# Substitutions in an antibody Fv against a DUF2218 protein

The target was a DUF2218 domain-containing protein from Rhodobacterales.

Target sequence: MPIATARFATPNAGRLLDQLAKHFAHKITVEQAGDVTRFALPPGPAEGRADADGLTLKARGETPEALARGQRILEDHLLRFAFREKPAPLDWTRQPG

Starting Fv, numbered sequentially along each chain: VH: EVQLVESGGGLVQPGGSLRLSCAASGFTLSKYAMHWVRQAPGKGLEWVASIIPNGGTTSYADSVKGRFTISADTSKNTAYLQMNSLRAEDTAVYYCARVDFFGFDYWGQGTLVTVSS VL: DIQMTQSPSSLSASVGDRVTITCRASQSVDDDLAWYQQKPGKAPKLLIYSASRLQSGVPSRFSGSRSGTDFTLTISSLQPEDFATYYCQQDDELPWTFGQGTKVEIK

Folding the sequences together gives this model.
Amino acid sequence: MPIATARFATPNAGRLLDQLAKHFAHKITVEQAGDVTRFALPPGPAEGRADADGLTLKARGETPEALARGQRILEDHLLRFAFREKPAPLDWTRQPG
Amino acid sequence: EVQLVESGGGLVQPGGSLRLSCAASGFTLSKYAMHWVRQAPGKGLEWVASIIPNGGTTSYADSVKGRFTISADTSKNTAYLQMNSLRAEDTAVYYCARVDFFGFDYWGQGTLVTVSS
Amino acid sequence: DIQMTQSPSSLSASVGDRVTITCRASQSVDDDLAWYQQKPGKAPKLLIYSASRLQSGVPSRFSGSRSGTDFTLTISSLQPEDFATYYCQQDDELPWTFGQGTKVEIK
């Protein structure tokens, strides 16, 4: 299954990941384990990993359209929550799954 | 094709109980959040309850908390709304609806519940 | 709870008219706003999600926009099949709430 990965440099990765988890939890299954949060998005499973320097997001999808939808859900919400950091659009790298 | 079919509505006296069913076809119910939304005759739409997939979190409108229970049976691809201690103000058409992250993308045809003496 | 206030409650219009319906949220819901069309005896149908995104299969004469907590549904050229009741709904936080509806009637 194709994967897209993006890195968002931020001192606030843990807080931003918790905001994503909280906001998504009334819509989809969200599982948190340590520094990783898994999102059961309808287009495909996604995850976020926070460390001291940033937040790494992964989206998965069986088709290009599903993958793009997962990327859009994650990116739109991250950039919304990180508004005060004046974020640029994410640079996604596609990888074979 | 995606379909949702509600059943189990009918006439019931105040204080009575009903169980509504929402049979899903064309998709795996356990992959989506499922909701119940109701509409009293001549009135607008009111959210009632939600269940997150795979036995996840359930949530309820204040007007039904403690009286209604949403559940799902993944082996039957069916969601349920158990309604206890029914009141006249619960009279409505009850819809089940699927959430594809953004709003309600598929709805059933609705089932009428009438609570009357 | 987030209150959604629709305006107008009803309107009369002719085929070909431009129709605008507004919805105001009592607090920010970001872009988490959907629009539905409901015809008598039928379930609601999703038209617009995320404030401005057109649902698959919905005609392009429907559009949505946002300005702060004010949201607008526009029908650019009303067709006979568009006479219905329209609802906005926020999906930002539970309980999810609907506007009271706007009935669009033939003039």

All structures and outcomes reported here are computed predictions, with no binding measurements behind them.

## 1. Heavy Val99 to Leu

Changing heavy Val99 to Leu, in CDR-H3, gave a variant that scored far above the start and became the working design. Valine had made no consistent contact with the target, whereas leucine lay against target Lys27. The longer side chain probably reached the hydrocarbon stem of this lysine, whose charge was already paired with light Asp91.

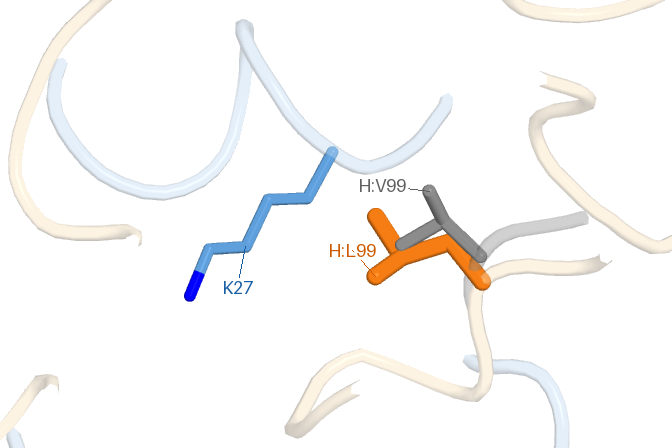
Heavy Val99 to Leu beside target Lys27, with the old side chain in gray, the new one in orange and the target residue in blue. In every panel, a dashed line is a polar contact in that particular model; the text counts only contacts that most of the models share.

## 2. Light Asp32 to Asn and light Arg53 to Leu

Together, light Asp32 to Asn (CDR-L1) and light Arg53 to Leu (CDR-L2) scored far below the working design. The aspartate had formed a salt bridge with target Arg80 and a hydrogen bond to target His23; neutral asparagine only grazed them. Leucine gave up the arginine's salt bridge with target Asp76 and its contact with the like-charged target Arg72. Lost charge pairing was a plausible cause, though the substitutions were not tested separately.

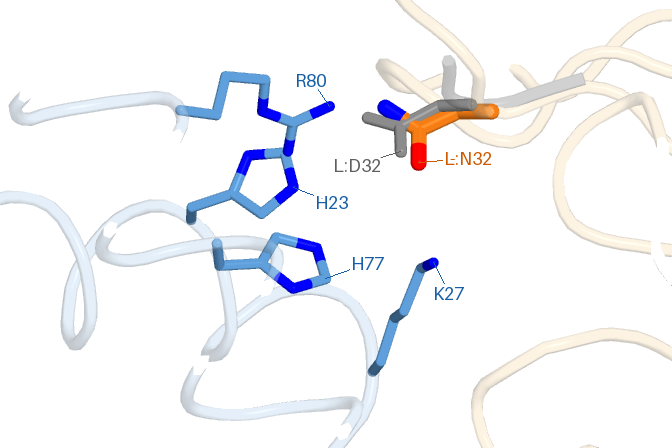
Light Asp32 to Asn, with target His23, Lys27, His77 and Arg80.

## 3. Light Asp32 to Phe

Light Asp32 to Phe also scored far below the working design. The ring rested against target His23, His77 and Arg80 but made none of the aspartate's polar bonds, and nearby light Asp30 lost its own salt bridge with that arginine. Nonpolar contact appeared to be a poor replacement for negative charge here.

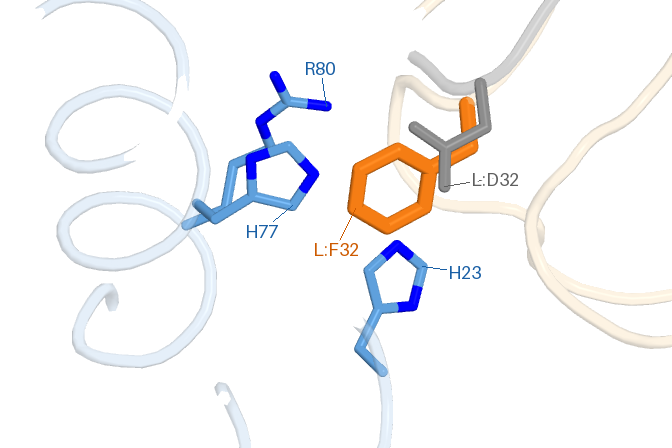
Light Asp32 to Phe, with target His23, His77 and Arg80.

## 4. Heavy Ile52 to Val and heavy Phe101 to Asn

A variant combining heavy Ile52 to Val (CDR-H2) with heavy Phe101 to Asn (CDR-H3) scored below the working design. Valine no longer reached target Thr29. The phenylalanine had sat among target Phe24, Lys27, Ile28, Leu41, Ile73 and His77, whereas asparagine hydrogen-bonded to target Arg69, and the Fv shifted on the target. A small polar residue probably suited that largely hydrophobic pocket poorly, but either substitution could have contributed.

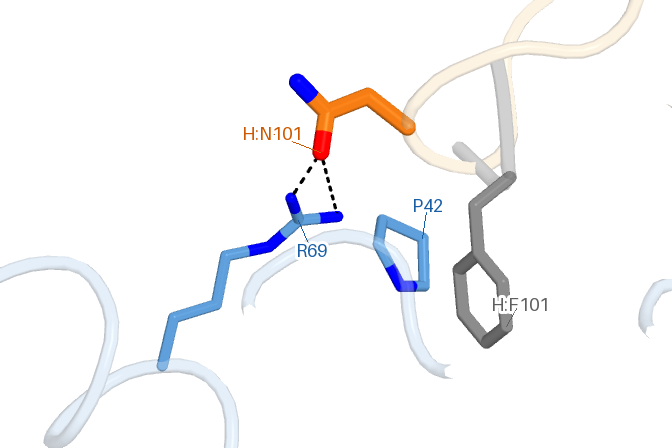
Heavy Phe101 to Asn, with target Pro42 and Arg69 and the earlier binder superimposed on the new pose.

## 5. Heavy Lys31 to Ser

Heavy Lys31 to Ser, in CDR-H1, scored about level with the working design and was not kept. Both side chains only brushed target Pro42, suggesting that this position contributed little.

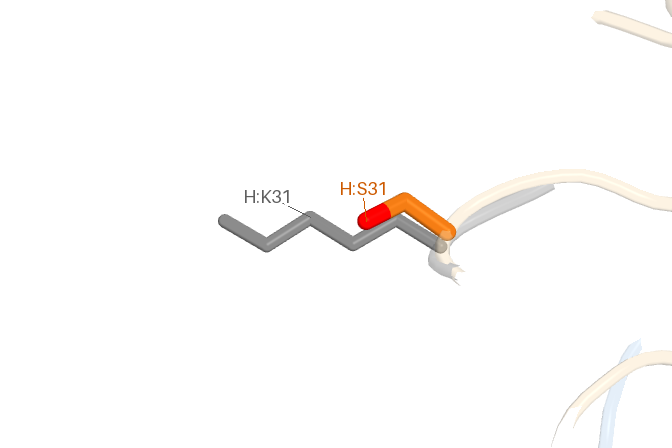
Heavy Lys31 to Ser, with no target residue near enough to be shown.

## 6. Heavy Phe101 to Leu

With heavy Phe101 changed to Leu, the variant scored far below the working design. Leucine touched target Phe24, Lys27, Pro42 and Ile73, but lost target Ile28, Leu41 and His77 and the backbone hydrogen bond to target Lys27. The bond between light Asp32 and target His23 also disappeared. Hydrophobicity alone seemed insufficient without the ring's reach.

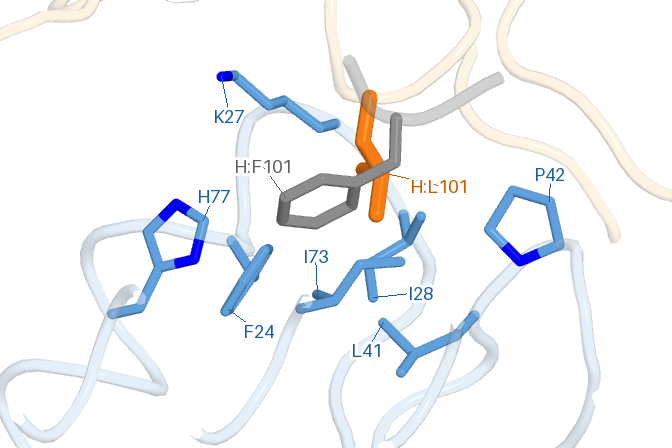
Heavy Phe101 to Leu, among target Phe24, Lys27, Ile28, Leu41, Pro42, Ile73 and His77.

## 7. Heavy Gly103 to Ala and light Asp30 to Tyr

Heavy Gly103 to Ala (CDR-H3) with light Asp30 to Tyr (CDR-L1) scored above the working design, and both were carried forward. Tyrosine kept the aspartate's contact with target Arg80 without its salt bridge, while light Asp92 gained a bridge to that arginine. Losses included the bonds from light Asp32 to target His23 and from light Arg53 to target Asp76. Neither residue at heavy position 103 consistently touched the target. Alanine may have stiffened the loop, or tyrosine may have offered the arginine a broader surface; their effects could not be separated.

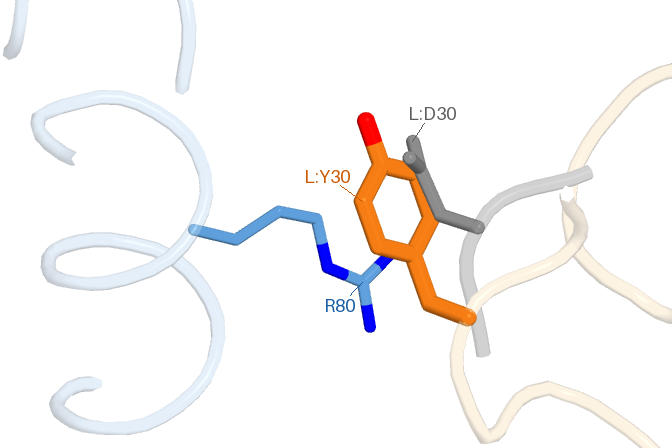
Light Asp30 to Tyr, beside target Arg80.

## 8. Heavy Tyr32 to Ile

Substituting heavy Tyr32 to Ile, in CDR-H1, left the score essentially unchanged, and tyrosine was retained. The ring's contact with target Pro42 vanished, while heavy Asp100 gained a backbone hydrogen bond to target Arg69. The lost contact was presumably minor or compensated.

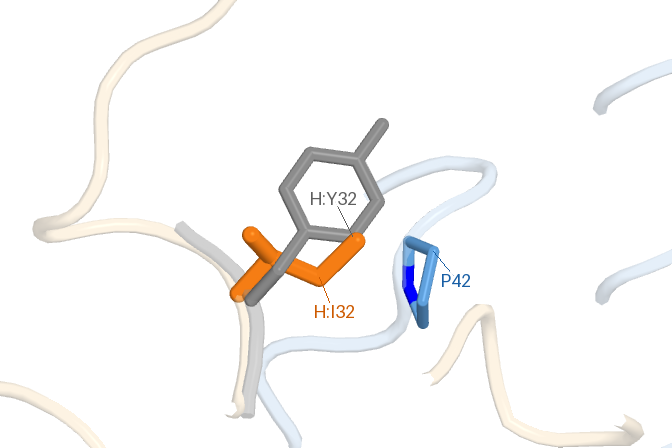
Heavy Tyr32 to Ile, beside target Pro42.

## 9. Heavy Phe102 to Leu

Heavy Phe102 to Leu, in CDR-H3, scored roughly on a par with the working design and was not adopted. Leucine lost the ring's contact with target Arg69 but still met target Ile73, which may have been the more useful partner for a nonpolar side chain.

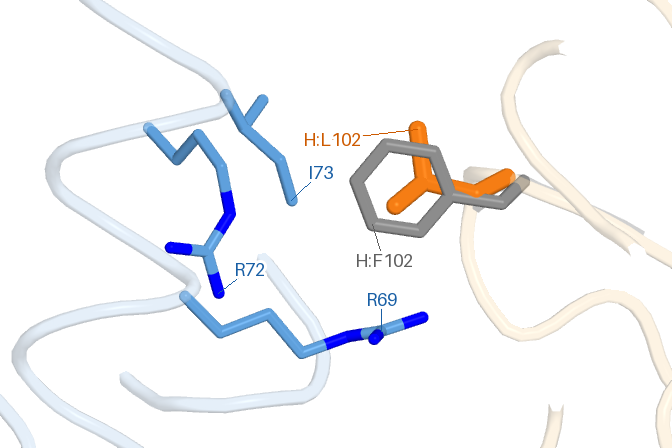
Heavy Phe102 to Leu, with target Arg69, Arg72 and Ile73.

## 10. Light Tyr30 to Glu

The light Tyr30 to Glu variant scored below the working design. Both residues lay against target Arg80, and glutamate formed no salt bridge despite its charge. The contacts did not explain the drop, although an aromatic face may suit arginine's flat, charged group better than an unpaired acid does.

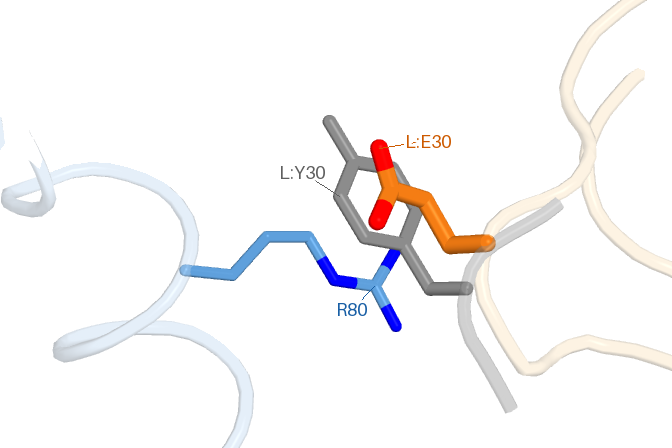
Light Tyr30 to Glu, beside target Arg80.

## 11. Heavy Ile52 to His

Heavy Ile52 to His scored about the same as the working design, so isoleucine stayed. Histidine kept target Lys27 and Ile28 as neighbors and hydrogen-bonded to the latter's backbone, but lost target His26 and Thr29. That bond and new contacts elsewhere, including light Glu93 against target His26, may have balanced the losses.

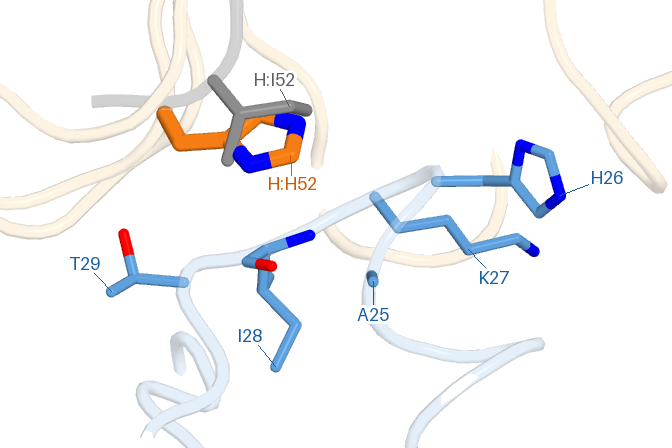
Heavy Ile52 to His, along target Ala25, His26, Lys27, Ile28 and Thr29.

## 12. Light Leu94 to Asn

Changing light Leu94 to Asn, in CDR-L3, put the score below that of the working design. Leucine had rested on target His26, which asparagine scarcely reached. The histidine ring probably favored a nonpolar partner at this position.

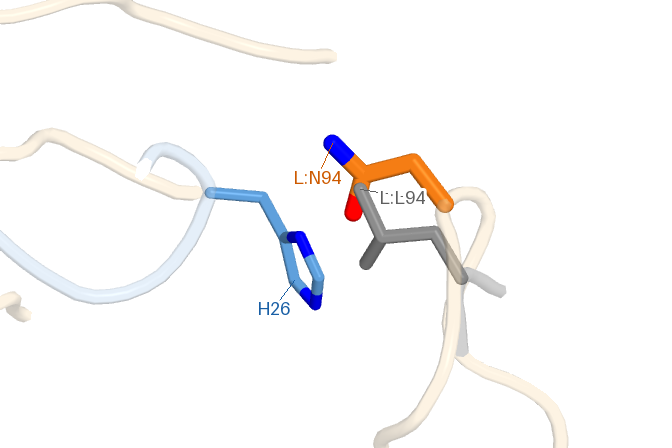
Light Leu94 to Asn, beside target His26.

## 13. Light Asp32 to Tyr

Light Asp32 to Tyr scored far below the working design. Tyrosine contacted target His23 and His77 and hydrogen-bonded to the latter, but the salt bridge with target Arg80 was gone. Every variant that removed this aspartate fared much worse, pointing to its charge as the important feature.

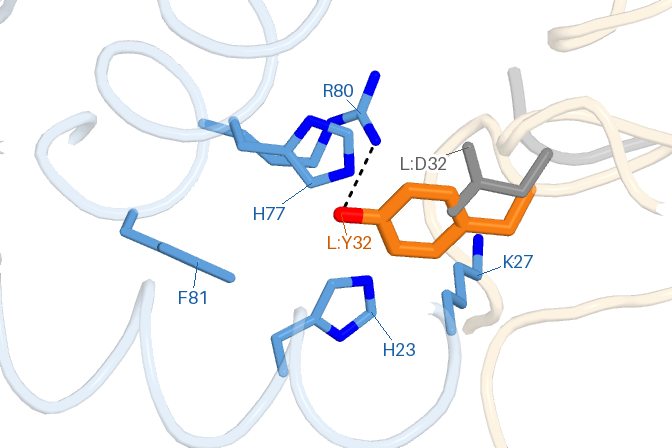
Light Asp32 to Tyr, with target His23, Lys27, His77, Arg80 and Phe81.

## 14. Heavy Phe101 to Met

The variant carrying heavy Phe101 to Met scored below the working design. Methionine preserved most pocket contacts and the backbone hydrogen bond to target Lys27, gaining target Ile28 but losing target His77. Elsewhere, light Asp92 lost its salt bridge with target Arg80, and light Asp91 its backbone hydrogen bond to target Lys27. A flexible chain may have anchored the interface less well than a rigid ring.

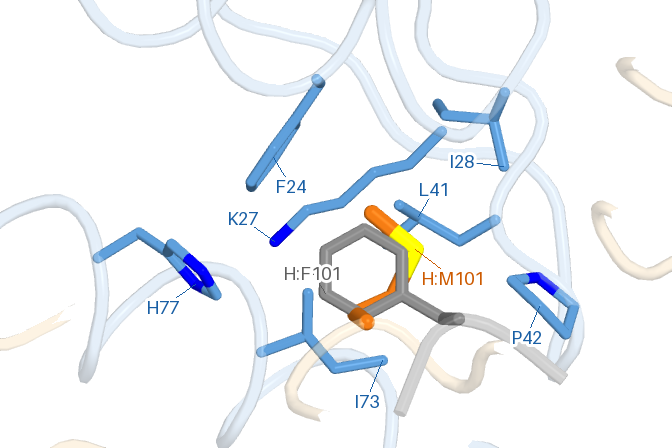
Heavy Phe101 to Met, among target Phe24, Lys27, Ile28, Leu41, Pro42, Ile73 and His77.

## 15. Heavy Tyr32 to Ser and heavy Leu99 to Phe

In combination, heavy Tyr32 to Ser and heavy Leu99 to Phe scored below the working design. Serine lost the contact with target Pro42. The new phenylalanine still touched target Lys27, but heavy Phe101 lost its backbone hydrogen bond to that lysine. Since replacing the tyrosine with isoleucine had been tolerated, crowding at heavy position 99 was a plausible but unisolated cause.

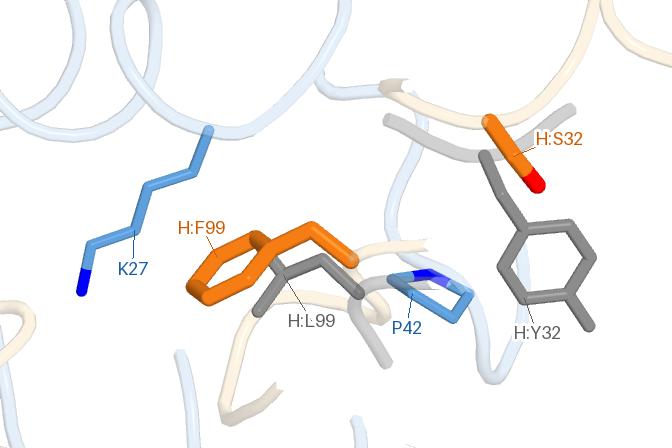
Heavy Leu99 to Phe and heavy Tyr32 to Ser, with target Lys27 and Pro42.

## Final design and target preferences

The best design was variant 7, which carried heavy Val99 to Leu, heavy Gly103 to Ala and light Asp30 to Tyr. It scored far above the start, and its interface was predicted with confidence.

Final sequence: VH: EVQLVESGGGLVQPGGSLRLSCAASGFTLSKYAMHWVRQAPGKGLEWVASIIPNGGTTSYADSVKGRFTISADTSKNTAYLQMNSLRAEDTAVYYCARLDFFAFDYWGQGTLVTVSS VL: DIQMTQSPSSLSASVGDRVTITCRASQSVYDDLAWYQQKPGKAPKLLIYSASRLQSGVPSRFSGSRSGTDFTLTISSLQPEDFATYYCQQDDELPWTFGQGTKVEIK

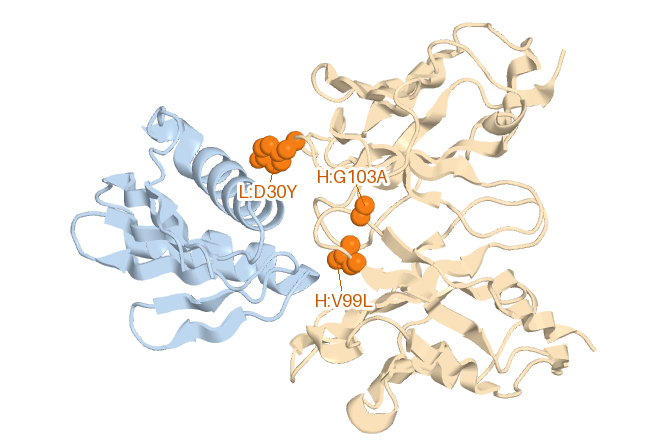
The final complex, with the target in pale blue, the binder in pale orange and the side chains that differ from the start as orange spheres.

The predictions favored a binder that enclosed target Lys27 and filled the adjoining hydrophobic pocket. Phenylalanine did best at heavy position 101, and leucine at heavy position 99, while light Asp91, never varied, paired with the lysine's charge. Around target Arg80, they favored an acid at light position 32 and tyrosine over glutamate at light position 30. Target His26 was better served by nonpolar leucine than by asparagine at light position 94.

Heavy positions 31, 32, 52 and 102 each tolerated a single substitution without gain. The changes predicted to be worth avoiding were removing the charge of light Asp32, replacing the ring of heavy Phe101, making light Leu94 polar and, less certainly, enlarging heavy Leu99.